# Side-chain swaps in a minibinder against glutaredoxin-like protein DUF836

The target was glutaredoxin-like protein DUF836 from *Marihabitans asiaticum*.

Target sequence: MSARHRAAMTGWQPGATISVISRDGCHLCDDVEGVVARVAADLDVRWERVDVDADPELVERYGEEVPVTFVGGRQHDYWRIDEARLRAAVADLPSS

Starting minibinder: MEEEIREFLRKYLPGELEEKFEVFMEILRRYASEEEEREFLGFAFRLVKRALKELRNSEDKEAVLERMEEKFHFFFDVVEEFFVLQ

The predicted pose of the binder on its target:
């Protein structure tokens, strides 16, 4: 069974340059959101927080991996965030 | 939850993860608030429950265990970074 089958079953898609799937009362999530908010402000890009518990499909897919960070629609990291890597990933995004 | 995680690791993923779990518990004891301890111990317990569910449902149990071993290593590393290295 491949990641392709899993991905094809989800309806949710990242809606911002940086998206964080997060949970209330989660200390790892708070930490990642702080880093993401700072980087997004510095680089003048949109970011969004997505509540994993508002969508049962997100819980099934990502519930054990929150916080999950997406950059440019691609999964970037989970549980952990490295500010330098995040900045590089945003910088590498194609210009439109 | 602590003993259930320990027994899972001993039975299914013996070796380094058993030792890393004891380090993880020591980190929580020394550095975590009561709320944080419940949160991170609960997370580890849910990884065990996910692993057991996947083992029951999978035709390739070795692949499940290999993936879960990588996840446990990563999770324990993240916890150490969260409390000790940052």
């Amino acid at each position: 069974m491949s990641a392709r089958h899993r991905a094809a079953m989800t309806g949710w898609q990242p809606g911002a340059t940086i998206s964080v799937i997060s949970r209330d009362g989660c200390h790892l999530c708070d930490d990642v959101e702080g880093v993401v908010a700072r980087v997004a402000a510095d680089l003048d890009v949109r970011w969004e927080r997505v509540d994993v518990d508002a969508d049962p499909e997100l819980v099934e897919r990502y519930g054990e991996e929150v916080p999950v960070t997406f950059v440019g629609g691609r999964q970037h990291d989970y549980w952990r965030i490295d500010e330098a890597r995040l900045r590089a990933a945003v910088a590498d995004l194609p210009s439109s | 939850m602590e003993e259930e995680i320990r027994e899972f690791l001993r039975k299914y993923l013996p070796g380094e993860l058993e030792e890393k779990f004891e380090v993880f518990m020591e980190i929580l004891r020394r550095y975590a608030s009561e709320e944080e301890e419940r949160e991170f111990l609960g997370f580890a317990f849910r990884l065990v429950k996910r692993a057991l569910k996947e083992l029951r449902n999978s035709e390739d149990k070795e692949a499940v265990l290999e993936r879960m071993e990588e996840k446990f290593h990563f999770f324990f590393d993240v916890v150490e970074e969260f409390f000790v290295l940052q």

All structures here were computed rather than measured, so every effect on binding is a prediction.

## E36N

E36N, in the binder's third helix, looked like a wash for predicted binding. The glutamate had rested against target H27, and asparagine kept that contact while adding a hydrogen bond. The extra bond brought no evident benefit, and the starting sequence remained the working design.

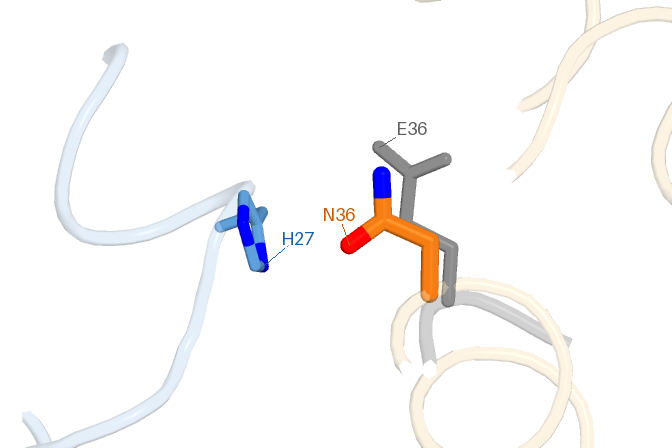
E36N beside target H27, with the old side chain in gray, the new one in orange and the target in blue. Each close-up shows one of several predicted models, with close polar atoms joined by dashes; some don't hold up in repeat predictions, and the text doesn't count them.

## F40V

The F40V variant, also in helix 3, was predicted to bind far less strongly. Phenylalanine had packed against target L28, whereas the valine variant could not be placed reliably on the target. Valine may have been too short to maintain this hydrophobic contact, and it also favors helices less. F40 stayed.

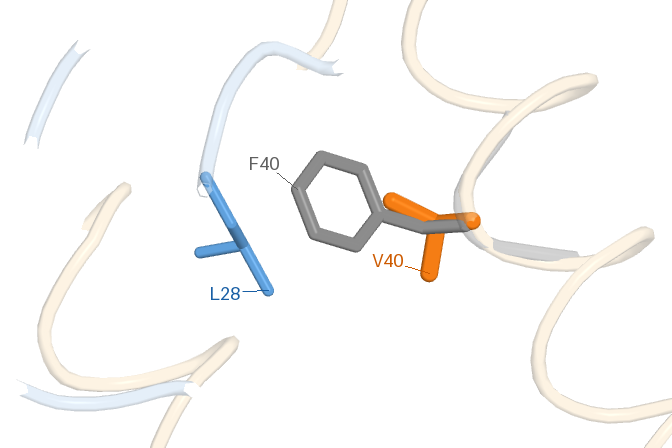
F40V near target L28, with the variant laid onto the earlier design's pose.

## E39K

With E39K in helix 3, the binder's modeled hold on the target was much weaker. The glutamate had lain against target C26 and H27, hydrogen bonding to both the backbone and the side chain of H27. Lysine left no dependable bound arrangement, plausibly because its amine cannot accept hydrogen bonds as a carboxylate does. The swap was dropped.

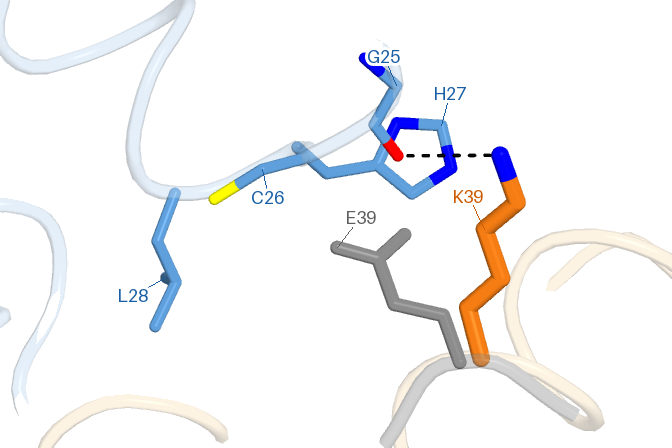
E39K beside target G25, C26, H27 and L28.

## E3R

E3R, in helix 1, appeared to make little difference to computed binding. Neither side chain touched the target consistently, which probably explained why a charge reversal was tolerated. The working design was unchanged.

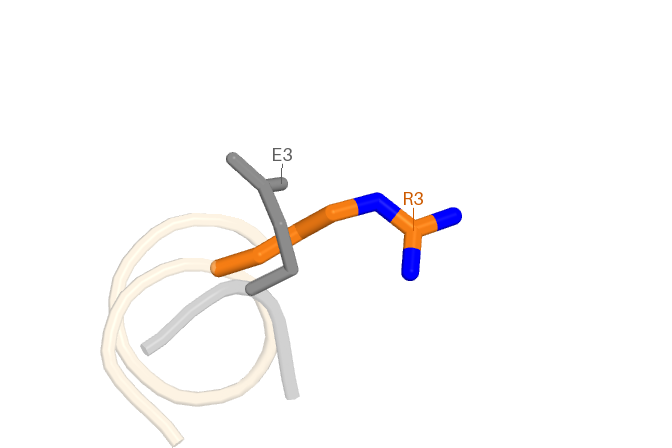
E3R, with no target residue close enough to be drawn.

## K71V, F74H and E81R

The variant combining K71V, F74H and E81R in helix 4 was expected to bind far more weakly. Binder K71 and E81 had formed salt bridges with target E65 and R80, respectively, while F74 had packed against target Y78, W79 and R80. No credible pose emerged afterward. Removing both charge pairs could account for this, but the three swaps could not be judged separately, and none was kept.

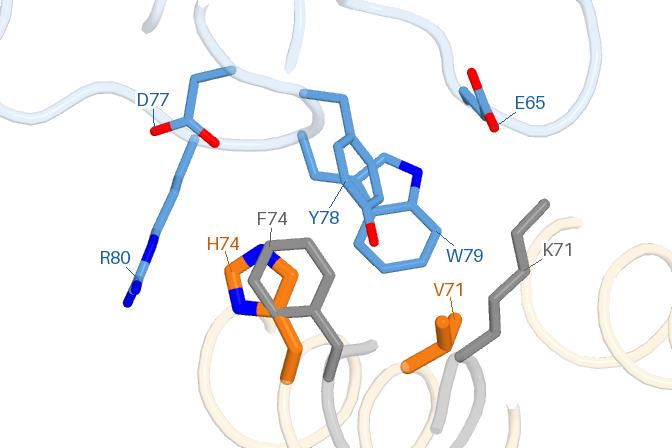
F74H and K71V near target E65, D77, Y78, W79 and R80.

## F74R

In the F74R variant, the predicted grip on the target was stronger. Arginine preserved phenylalanine's packing against target Y78 and W79, and added a salt bridge to target D77 and a hydrogen bond to the Y78 backbone. Its long stem and charged tip apparently suited this mixed aromatic and polar patch, despite the like charge of nearby target R80. This became the working design.

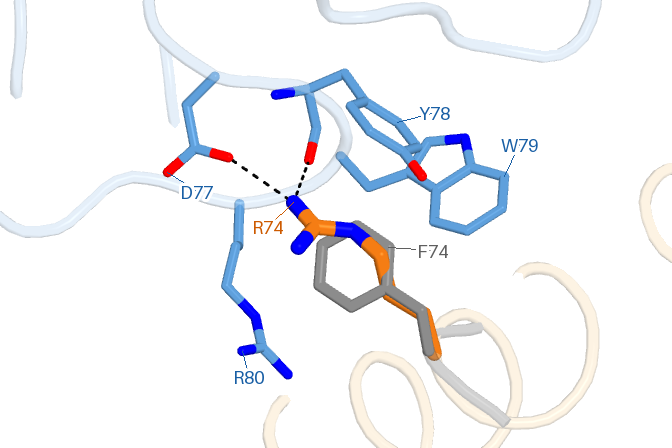
F74R among target D77, Y78, W79 and R80.

## R46N, R74K and F82L

Together, R46N in helix 3 and R74K and F82L in helix 4 looked like an even trade in the predictions. Lysine reproduced arginine's favorable contacts with target D77, Y78 and W79. Asparagine removed a positive charge near target R23 and only grazed target E64.

Meanwhile, the phenylalanine's packing against target H27, L28 and D31 dwindled to leucine's light touch on the latter two, and binder F43 lost contact with target E64 and W79. Reduced repulsion may have offset poorer packing. The swaps were set aside.

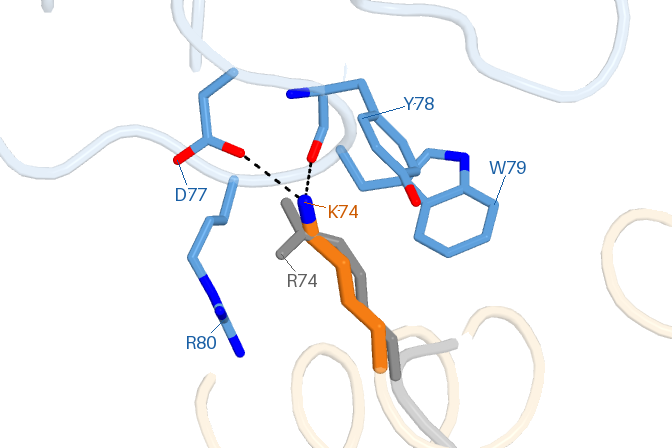
R74K beside target D77, Y78, W79 and R80.

## L47I, R50A and K71Y

The variant with L47I and R50A in helix 3 and K71Y in helix 4 was predicted to bind less strongly. Isoleucine, like leucine, packed against target W79. Alanine still touched target E64 but gave up arginine's salt bridges to target E60 and E64. Tyrosine exchanged the salt bridge to target E65 for a hydrogen bond and added packing against target Y78 and W79, while binder R74 gained a hydrogen bond to Y78.

These additions seemingly failed to replace the charge pairing with the target's acidic helix, although no swap was isolated. All were discarded.

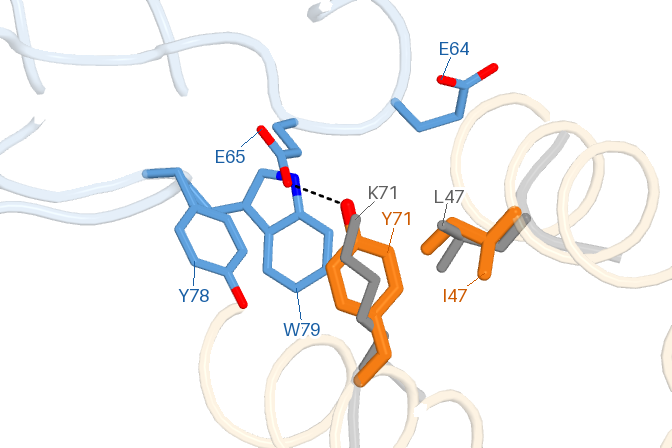
K71Y and L47I near target E64, E65, Y78 and W79.

## E36Q

With E36Q, the computed hold on the target was essentially unchanged. Glutamine packed against target H27 as glutamate had, and binder E35 also came into contact with that histidine. As with asparagine, the result suggested that position 36 did not need a charge. The working design stood.

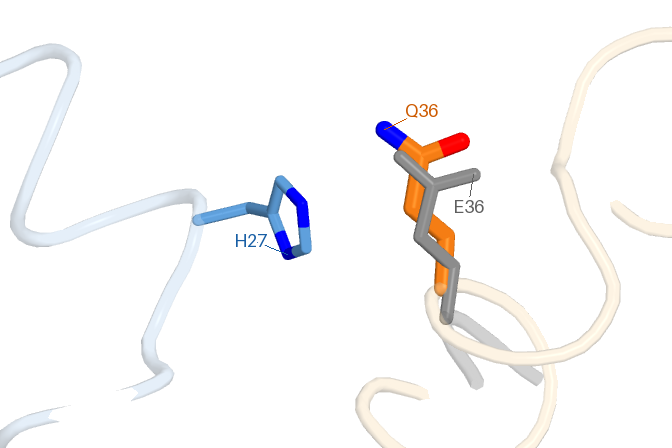
E36Q beside target H27.

## E3R, E36Q and E39D

The combination of E3R, E36Q and E39D looked like an improvement in predicted binding. R3 made no lasting contact, and Q36 still lay against target H27. Aspartate retained glutamate's packing on target C26 and H27 and its hydrogen bonds to H27, while binder F40 now reached H27 too.

The shorter acid may have seated helix 3 more snugly. Earlier neutral results for E3R and E36Q pointed toward E39D, but it was never tested alone. All three entered the working design.

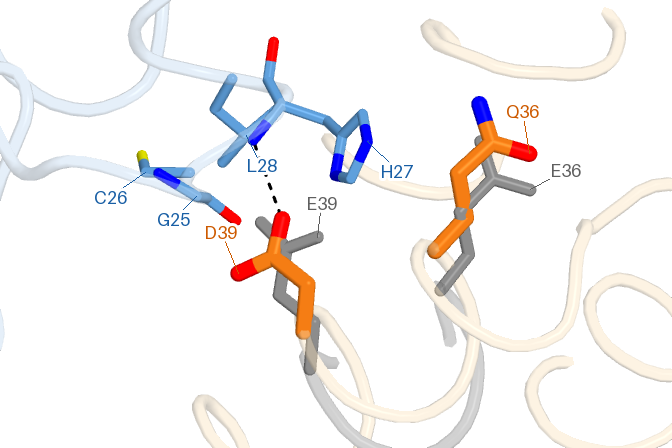
E39D and E36Q near target G25, C26, H27 and L28.

## D39S, F43Y and L47Y

The variant carrying D39S, F43Y and L47Y, all in helix 3, was expected to bind much less strongly. Serine lost aspartate's hydrogen bonds and merely brushed target G25 and H27. At position 43, packing against target V66 and W79 gave way to contact with target L28 and a hydrogen bond to the V66 backbone. Binder Y47 scarcely reached target E64, where leucine had packed against W79.

Loosening at both H27 and W79 was a likely cause, with each swap's share unknown. None was retained.

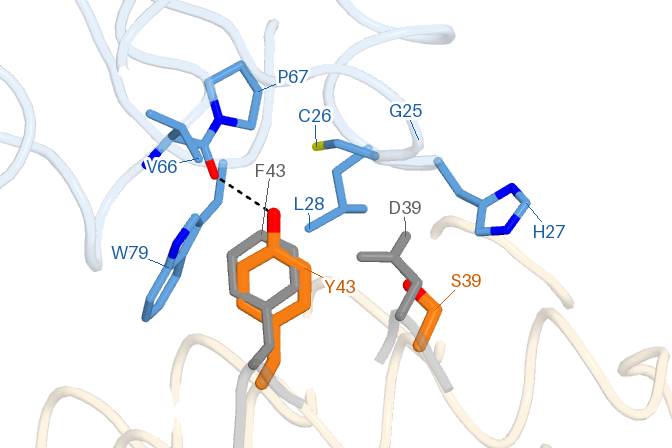
F43Y and D39S near target G25, C26, H27, L28, V66, P67 and W79.

## R74W

In the R74W variant, the modeled hold was far weaker, and no trustworthy complex was found. Tryptophan could not reproduce arginine's salt bridge to target D77. Since uncharged phenylalanine had been tolerated here, the larger ring probably also fitted poorly beside target Y78 and W79. R74 stayed.

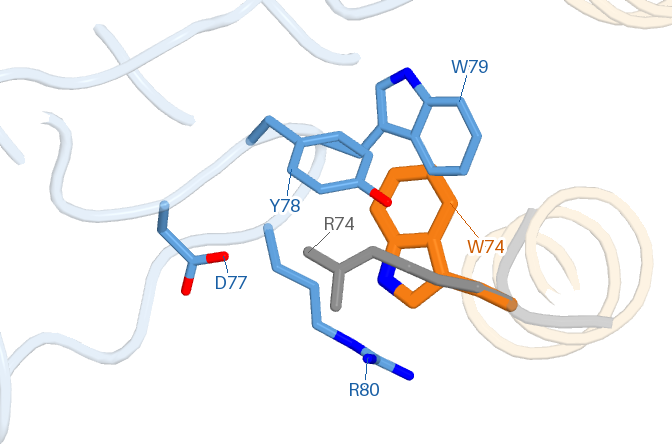
R74W near target D77, Y78, W79 and R80, with the variant laid onto the earlier design's pose.

## F45L

F45L, in helix 3, came out about even in predicted binding. Neither residue engaged the target steadily. Binder K71 gained packing against target E65 without apparent benefit, and the swap was not adopted.

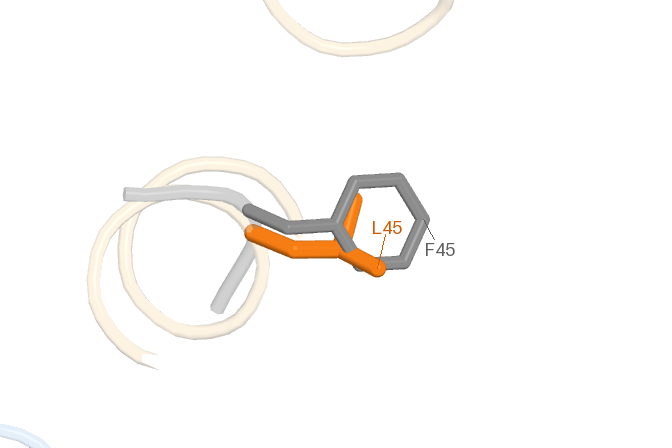
F45L, with no target residue near enough to be drawn.

## E35K

The E35K variant, in helix 3, was predicted to bind about as strongly. Glutamate's contact with target H27 faded to a glancing one with lysine, and binder K71 again packed against target E65. Position 35 thus seemed peripheral, and E35 was kept.

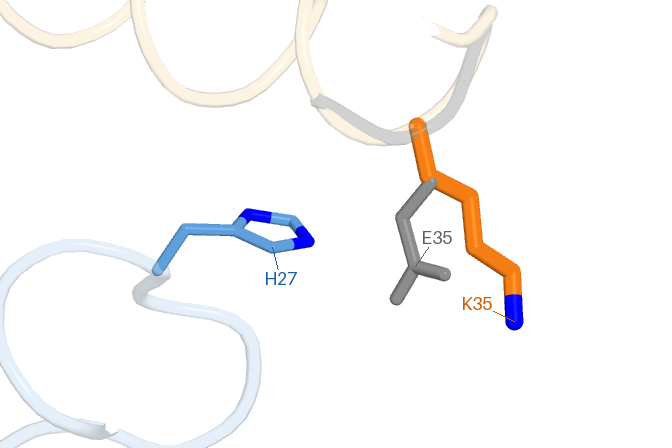
E35K beside target H27.

## K53R

With K53R in helix 3, the expected hold on the target stayed much the same. Both side chains formed a salt bridge to target E60, suggesting that either positive group could serve. The working design kept lysine.

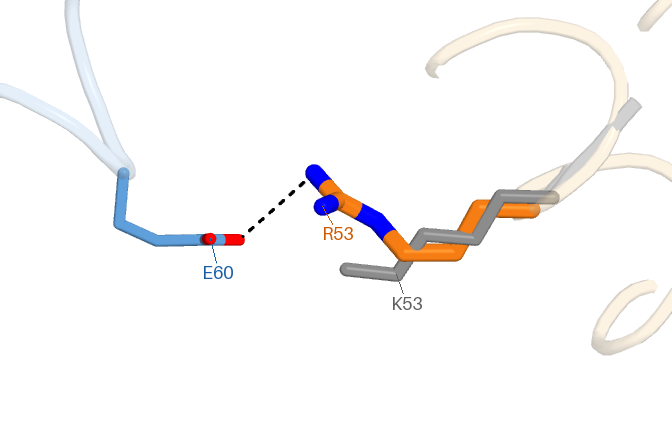
K53R beside target E60.

## F43M

F43M looked like a step forward in the predictions. Phenylalanine had packed against target V66 and W79, whereas methionine settled against target L28. Binder K71 also packed against target E65, but that had happened in neutral variants too. The contacts did not fully explain the gain, though a slender, flexible side chain may have fitted this hydrophobic surface more easily. M43 joined the working design.

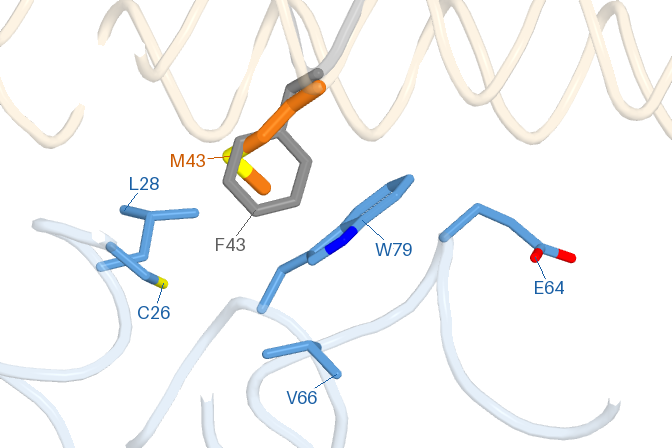
F43M among target C26, L28, E64, V66 and W79.

## M43L, R74Q and F75I

The variant with M43L in helix 3 and R74Q and F75I in helix 4 was predicted to bind far less strongly. Leucine touched target W79 instead of L28. Glutamine hydrogen bonded to target Y78 and packed against W79, but lacked the salt bridge to target D77. Isoleucine kept phenylalanine's contact with W79.

Elsewhere, binder D39, L47 and K71 lost their packing against target H27, W79 and E65, respectively. The interface appeared to loosen broadly, with no single swap identifiable as the cause, and the variant was dropped.

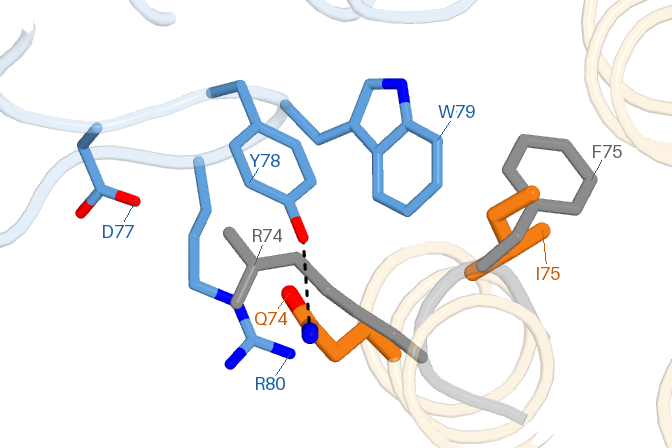
R74Q and F75I near target D77, Y78, W79 and R80.

## What the target favored

The best design carried E3R, E36Q, E39D, F43M and F74R. It was predicted to bind far better than the starting minibinder, with a confidently modeled interface.

Final sequence: MEREIREFLRKYLPGELEEKFEVFMEILRRYASEEQERDFLGMAFRLVKRALKELRNSEDKEAVLERMEEKFHRFFDVVEEFFVLQ

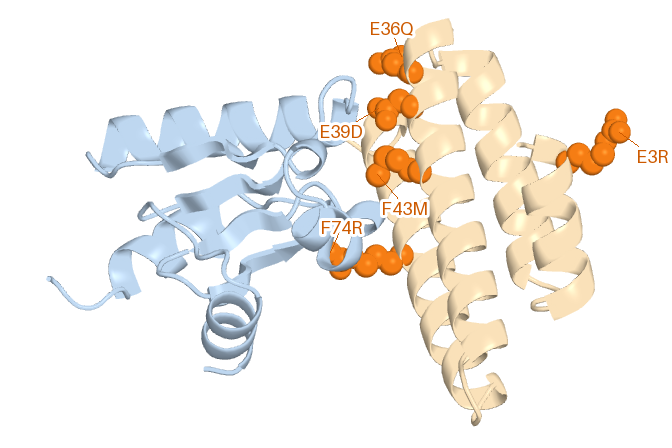
The final complex, with the target in pale blue, the binder in pale orange and the side chains that differ from the start as orange spheres.

The predictions favored a hydrophobic center built from helices 3 and 4. Binder F40, M43, V78 and F82 covered target L28, while binder L47, F75 and V78 met target W79. Position 40 preferred a large ring to valine, and position 43 preferred methionine to phenylalanine.

Around that center, the models favored matched polar groups. Binder position 39 suited an acid that could hydrogen bond to target H27, with aspartate in the best design. Position 74 suited a long, positive side chain that could lie along target Y78 and W79 and reach D77. Binder R50, K53 and K71 paired with the target's acidic E60, E64 and E65, and binder E81 with target R80, although these pairs were only ever removed alongside other changes.

Binder positions 3, 35, 36 and 45 tolerated the swaps tried. The predictions argued most clearly against valine at 40, lysine at 39 and tryptophan at 74, and more tentatively against giving up salt bridges for extra packing.